Stepwise substitution of a nanobody against a Serratia YdgH/BhsA/McbA-like protein

The target, a YdgH/BhsA/McbA-like domain containing protein from Serratia marcescens: MKFKVILITLGLFSASAFSAQEITRSEIHQYNKTGNVSISSFRGSFDGALNELRNKVSNKGGEYYRVSSLATSGDSSHWSGTAVIYEKK

The starting nanobody: QVQLVESGGGLVQAGGSLRLSCAASGRTDLITIMGWFRQAPGKEREFVAVVFLSNDNTDYAHSVKGRFTISRDNAKNTVYLQMNSLKPEDTAVYYCAVNVRTLGPGSAFYWGQGTQVTVSS

In silico complex, binder last:
């Protein structure tokens, strides 16, 4: 009985399609900063690195974010950057 | 949906300057990042410069720092790339790109058609 309850709960959790929502400059005043995430030497494309920052926000339970920096260390294949996490006021 | 139109490419001698423009139209209120990439013949597309509209922060590829400047005109939804001290190795097709937040979760990344820059020695 306990295993079935745990499996059902894990199934519901993994069925969650929540993904953090990017916000624009004009929207920032509606939100409070709650934290940030970063990536360091992430191998991939520029847009892949953007997705990785969003995934890190989502994994921390963040609902809203903006990317504040994203730069490469000398080629276009390794990325370091930051995203700021927000919640609605 | 967003449309991008690049202009300003051409032929220039080494040491010269060019200014590229990229005009965005459509749902420009949803653009969060604007940038420039380039692709030389037989090579992969590489990052050049980016501006983050949320805080006006900019980042540059190491190979162009100090020579290229990205800027924008918010009223015209246009991003510029000022390219100074051009070298033959800067020869490439230059692409404008934008990140657009969707009205739900996720985002979309759009590319322009490209503009040729040729730097002769």
């Amino acid at each position: 009985m306990k295993f079935k309850v745990i499996l059902i709960t894990l199934g519901l959790f993994s069925a969650s399609a929540f993904s953090a929502q990017e916000i624009t400059r004009s929207e920032i005043h509606q939100y409070n900063k709650t934290g940030n995430v970063s990536i360091s030497s992430f191998r991939g494309s520029f847009d892949g690195a953007l997705n990785e920052l969003r995934n890190k926000v989502s994994n921390k339970g963040g609902e809203y974010y903006r990317v504040s920096s994203l730069a490469t260390s000398g080629d276009s294949s390794h990325w370091s950057g930051t995203a700021v996490i927000y919640e609605k006021k | 949906q967003v449309q991008l139109v690049e202009s300003g490419g051409g032929l220039v001698q080494a040491g010269g300057s060019l200014r590229l423009s990229c005009a965005a139209s459509g749902r420009t209120d949803l653009i969060t990042i604007m940038g420039w990439f380039r692709q030389a013949p037989g090579k992969e597309r590489e990052f050049v410069a980016v501006v983050f509209l949320s805080n006006d922060n900019t980042d540059y590829a190491h190979s162009v720092k100090g020579r290229f400047t990205i800027s924008r005109d918010n009223a015209k939804n246009t991003v510029y790339l000022q390219m100074n001290s051009l070298k033959p190795e800067d020869t490439a097709v230059y692409y404008c790109a934008v990140n657009v937040r969707t009205l739900g979760p996720g985002s979309a990344f759009y590319w322009g058609q490209g503009t040729q820059v040729t730097v002769s020695s």

Numbering is sequential along each chain, not an antibody scheme. The nanobody's CDR1 and CDR3 meet target Glu22, CDR2 lies along the target strand from Arg66 to Ala71, and several nonpolar side chains gather around target Phe46. All structures and effects on binding described here are computed, not measured. Each step alters the parent sequence, the best design so far.

Step 1. I33V shortens a CDR1 residue resting on target Phe46 and Leu50, while R101K replaces a CDR3 arginine that hydrogen-bonds to the backbone of target Glu22 and pairs with Glu27. The variant scores far below the parent sequence and has no reliable pose. Lysine keeps the charge but may not bridge both partners as arginine does.

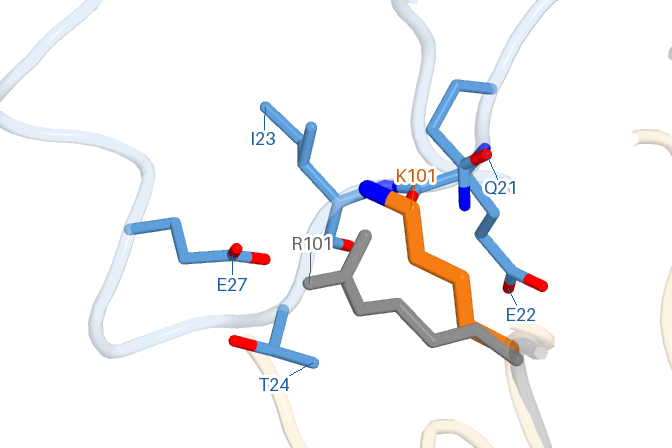
R101K near target Glu22, Thr24 and Glu27, with the old side chain gray, the new one orange and the target blue. In every panel, a dashed line is a polar contact in that particular model; some don't hold up in repeat predictions, and the text doesn't count them.

Step 2. T32H changes a CDR1 threonine hydrogen-bonded to target Glu22, and F109I removes a CDR3 ring lying against target Phe46 and Asp47. The modelled interaction gets much weaker, and the pose becomes uncertain. Histidine may fit poorly in threonine's place, though either substitution could be responsible.

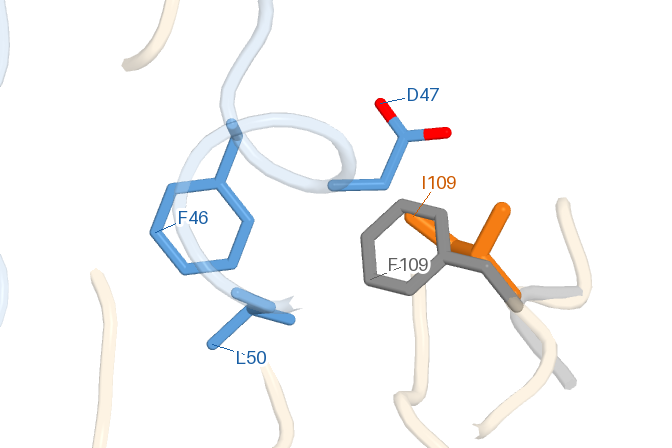
F109I beside target Phe46, Asp47 and Leu50.

Step 3. S54W replaces a CDR2 serine hydrogen-bonded to target Arg66, and P105Y a CDR3 proline touching target Ser19. This pair scores below the parent sequence, without a dependable placement. Losing the serine hydroxyl or loosening the loop could explain it.

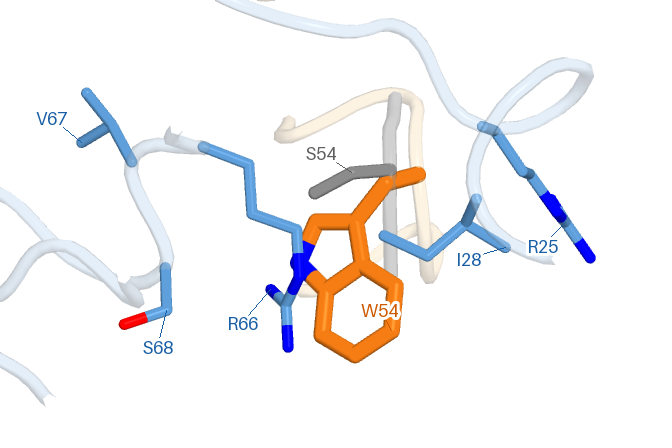
S54W with target Arg25, Ile28 and Arg66.

Step 4. N55S shortens a CDR2 residue that hydrogen-bonds to the backbone of target Ser68. N99L alters a CDR3 residue that bonds to target Glu22 and touches Leu50. The modelled interaction weakens sharply, leaving no trustworthy pose. Leucine cannot donate the bond to Glu22, which may matter.

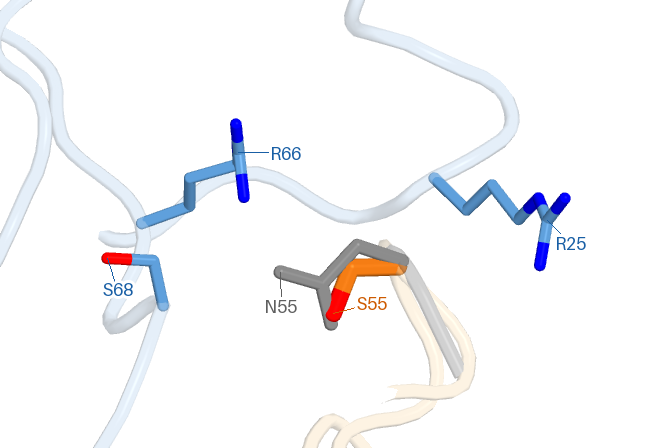
N55S near target Arg25, Arg66 and Ser68.

Step 5. T32R and R101K change two residues that both hydrogen-bond to target Glu22. The result scores far below the parent sequence and cannot be placed with confidence. Positive charge near this glutamate seems insufficient, perhaps because the bonds need precise geometry.

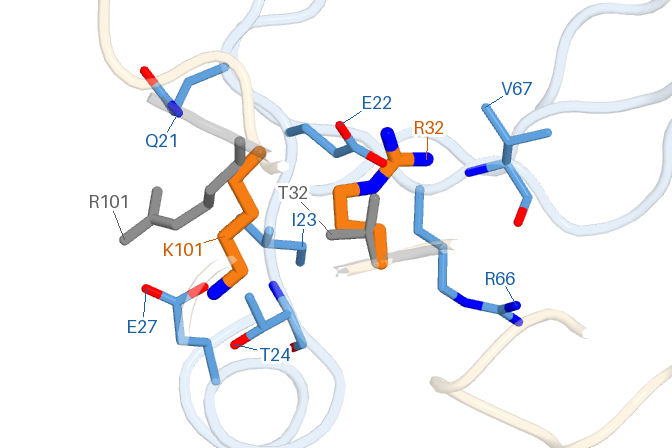
T32R and R101K around target Glu22, Thr24 and Glu27.

Step 6. In CDR2, F52H swaps the ring covering target Val67 through Leu70, and L53P changes a residue whose backbone bonds to target Arg25. The modelled interaction gets much weaker, with no clear binding mode. Histidine is more polar and proline restricts the backbone, so either might disturb the fit along the strand.

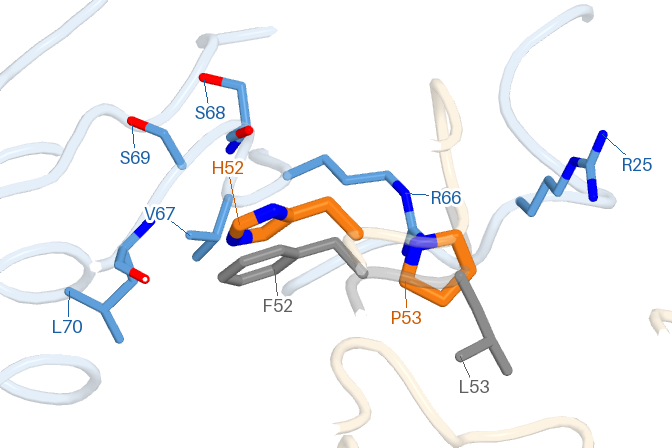
F52H and L53P with target Arg25 and Arg66 through Leu70.

Step 7. S54R replaces the serine bonded to target Arg66, and G104E adds an acid where CDR3 grazes target Gln21. The variant scores well below the parent sequence, by a large margin, and its pose is unresolved. Repulsion from target Arg25 and Arg66 is one plausible cause.

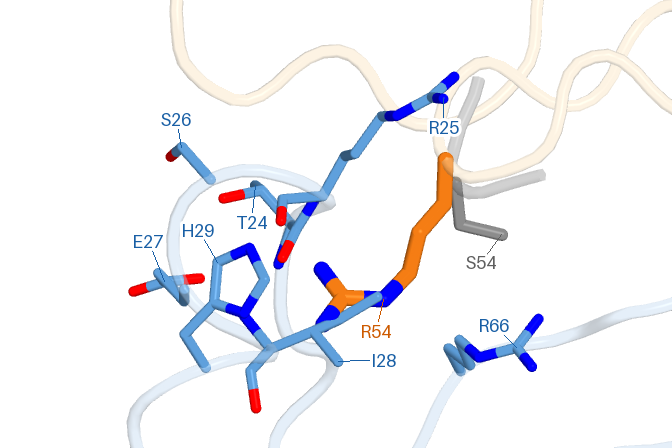
S54R near target Arg25, Ile28 and Arg66.

Step 8. N99H exchanges the asparagine touching target Glu22 and Leu50, while F109G strips away the side chain against target Phe46 and Asp47. A much weaker modelled interaction follows, with no firm placement. Glycine could leave a cavity beside Phe46, although the histidine may also contribute.

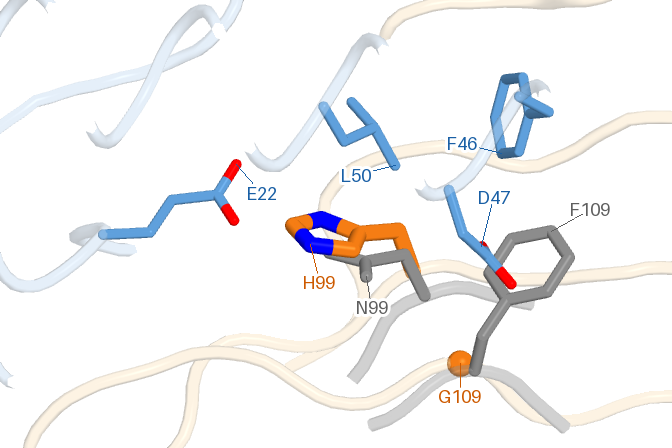
N99H and F109G with target Glu22, Phe46, Asp47 and Leu50.

Step 9. N99H again alters that partner of target Glu22, now with P105S at the contact with target Ser19. This too scores far below the parent sequence and lacks a reliable pose. The shared histidine is a suspect, but it is never tested alone.

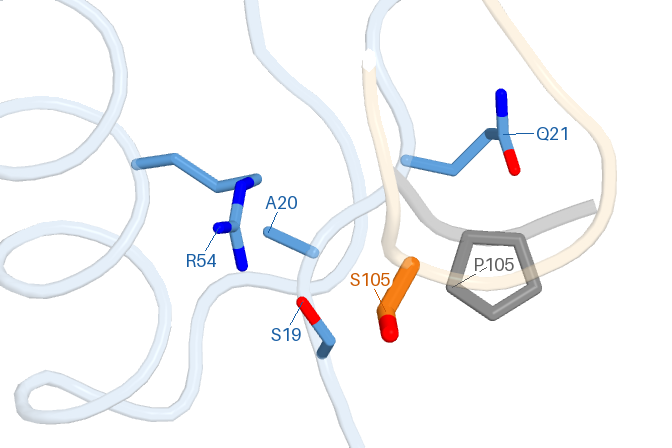
P105S near target Ser19, Gln21 and Arg54.

Step 10. D59V replaces a CDR2 residue that bonds to the backbone of target Leu70 and touches Ala71, and N99Y enlarges the residue between target Glu22 and Leu50. The modelled interaction gets weaker and the docking uncertain. Valine offers no side-chain hydrogen bond, and tyrosine may crowd its neighbors.

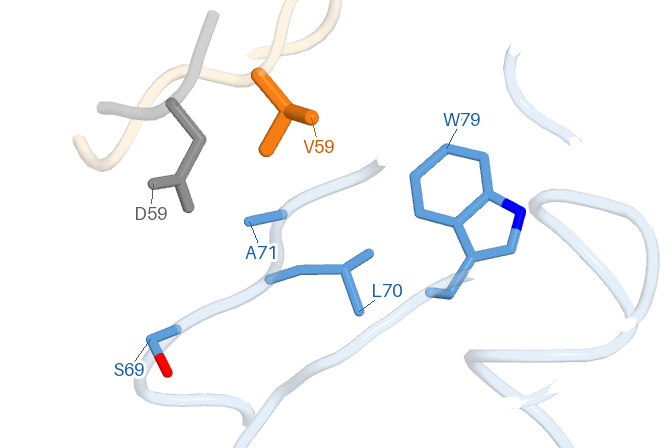
D59V beside target Leu70, Ala71 and Trp79.

Step 11. L30Y in CDR1 and G104F in CDR3 add rings at positions that only brush target Thr24 and Gln21, respectively. The pair scores below the parent sequence, with no convincing pose. Such faint original contacts do not explain the loss.

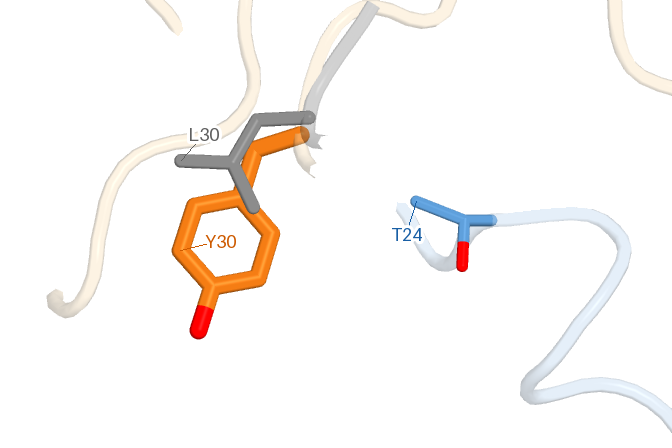
L30Y near target Thr24.

Step 12. D29E lengthens a CDR1 residue skimming target Thr24, and N55D puts a charge on the residue bonded to the backbone of target Ser68. The modelled interaction gets stronger, and this variant becomes the parent sequence. Asp55 trades that bond for a salt bridge with target Arg66, Glu29 stays marginal, and Pro105 loses its packing on target Ser19. The new charge pair is the likeliest source of the gain, though it is not isolated.

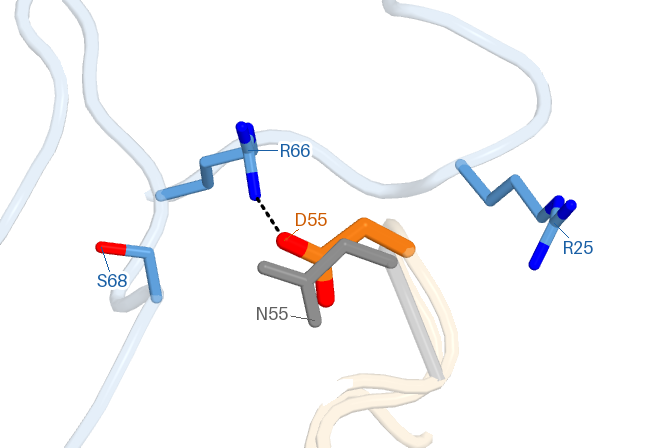
N55D with target Arg25, Arg66 and Ser68.

Step 13. F52Y and F109Y each add a hydroxyl, to the rings on target Val67 through Leu70 and on target Phe46 and Asp47. The variant scores far below the parent sequence and has no dependable pose. At least one site may lack room or a bonding partner for the hydroxyl.

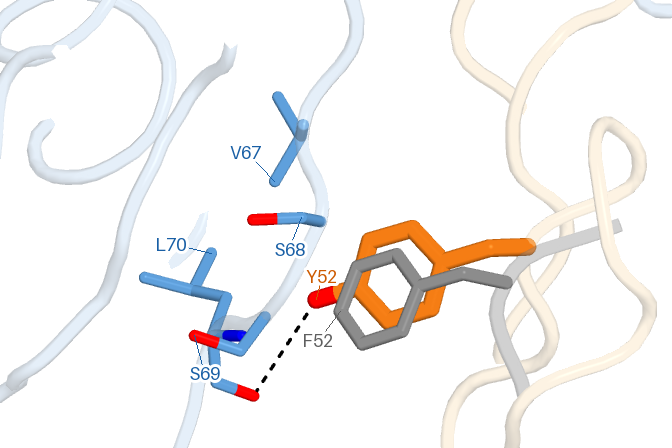
F52Y against target Val67, Ser68, Ser69 and Leu70.

Step 14. D55N reverts the residue paired with target Arg66, and F109K puts lysine in place of the ring on target Phe46 and Asp47. The modelled interaction gets weaker. Asn55 returns to the backbone of target Ser68, and Lys109 forms a salt bridge with target Asp47 but leaves Phe46. Other contacts rearrange, with Asn99 losing target Glu22 and Leu50. The new charge pair apparently cannot offset these losses.

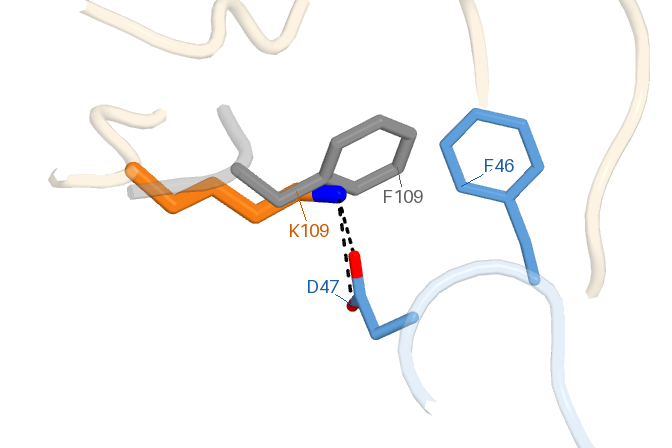
F109K beside target Phe46 and Asp47.

Step 15. L30F enlarges the residue brushing target Thr24, while F109V shrinks the one against target Phe46 and Asp47. The pair scores far above the parent sequence and replaces it. Val109 keeps both contacts, and Phe30 has no lasting contact with the target. Nanobody Ile33 shifts from target Leu50 to Val67 and Phe37 gains target Trp79, while Val50 leaves target Phe46 and Asn57 loses its bond to target Ser68. Valine may let the surfaces settle differently, but Phe30 could also act by shaping CDR1.

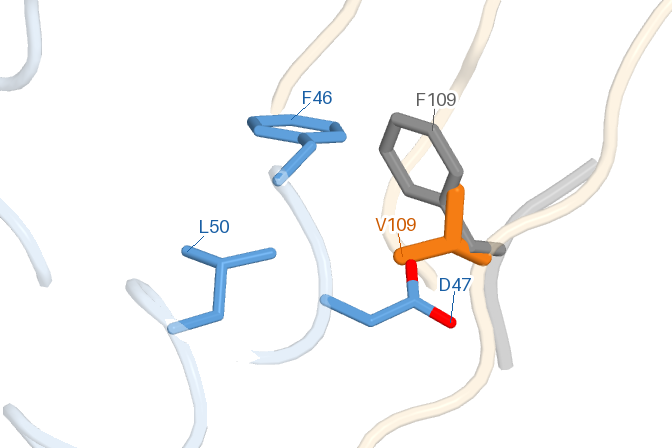
F109V with target Phe46, Asp47 and Leu50.

Step 16. T32A removes the hydroxyl bonded to target Glu22, and I33V trims the side chain now resting on target Val67. The modelled interaction becomes much weaker, and no pose is well supported. The lost hydrogen bond, reduced packing or both could be the cause.

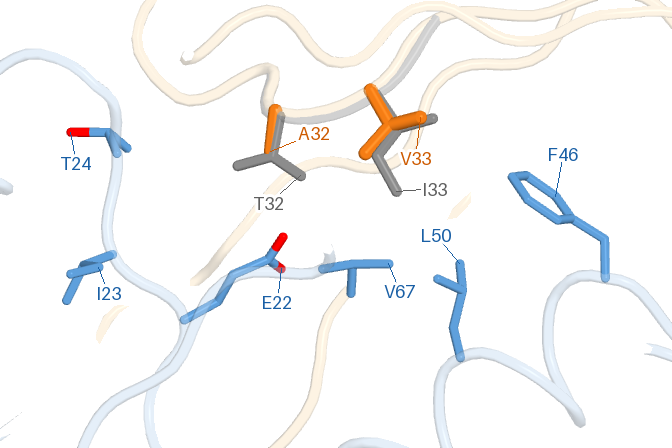
T32A and I33V near target Glu22, Leu50 and Val67.

Step 17. R101K revisits the arginine holding target Glu22 and Glu27, alongside P105Y, where proline now just grazes target Ser19 and Arg54. The result scores far below the parent sequence, with its placement in doubt. Every variant carrying Lys101 fares this way, suggesting that arginine matters, although another substitution always accompanies it.

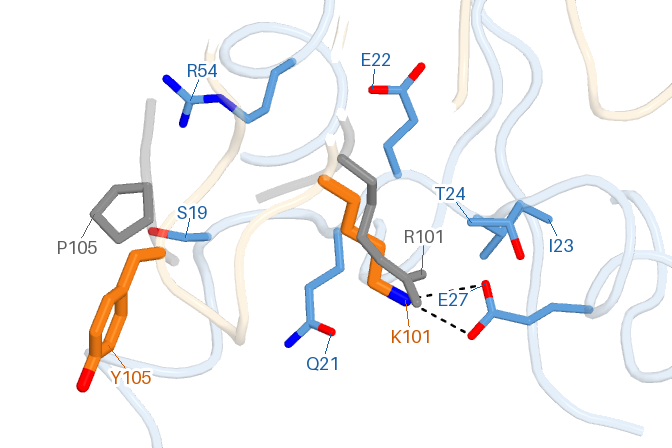
R101K and P105Y with target Ser19, Glu22, Glu27 and Arg54.

Step 18. L53A shortens the residue whose backbone bonds to target Arg25, and G106H adds a side chain where CDR3 skims target Asn51 and Arg54. The variant scores about level with the parent sequence, which is retained. Ala53 keeps the backbone bond, and His106 finds no steady partner. Nanobody Ser54 gains a backbone bond to target Arg25, while Asp59 loses target Ala71. Neither altered side chain seems central to the interface.

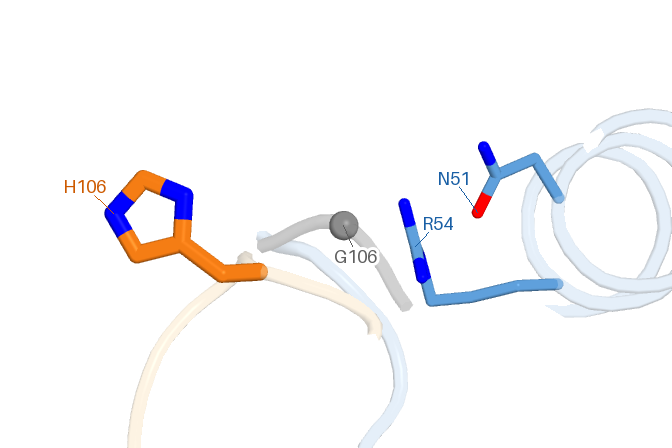
G106H near target Asn51 and Arg54.

The best design comes from step 15, carries D29E, L30F, N55D and F109V, and scores far above the start with a confidently predicted interface: QVQLVESGGGLVQAGGSLRLSCAASGRTEFITIMGWFRQAPGKEREFVAVVFLSDDNTDYAHSVKGRFTISRDNAKNTVYLQMNSLKPEDTAVYYCAVNVRTLGPGSAVYWGQGTQVTVSS

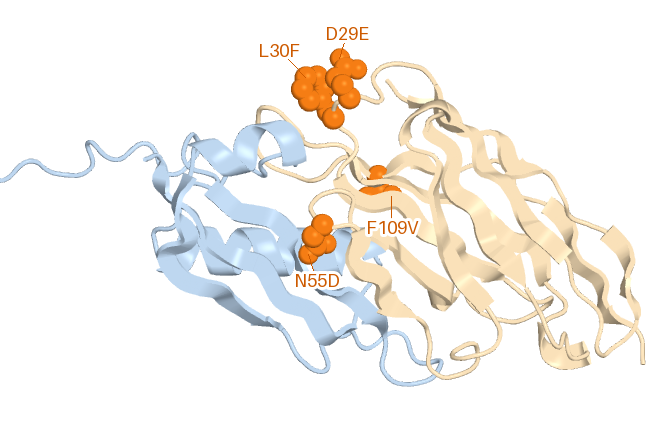
The final complex, with the target pale blue, the nanobody pale orange and side chains that differ from the start as orange spheres.

Because substitutions come in pairs, preferences at single positions remain inferences. Around target Glu22 and Glu27, the predictions favor keeping the hydrogen-bond donors Thr32, Asn99 and Arg101. Facing target Arg25 and Arg66, they favor the acids Asp56 and Asp55, with a small serine at 54. Along the target strand, they favor Phe52 for packing, Ile33 against target Val67 and Asp59 at the backbone of target Leu70. Target Phe46 and Trp79 are covered by the framework aromatics Phe37, Phe47 and Trp111, joined at Phe46 by a compact nonpolar valine at 109.

The predictions argue against lysine at 101, replacing Thr32 or Asn99, bulky or basic residues at 54, polar rings at 52, and giving up nonpolar contact with target Phe46 for an extra salt bridge.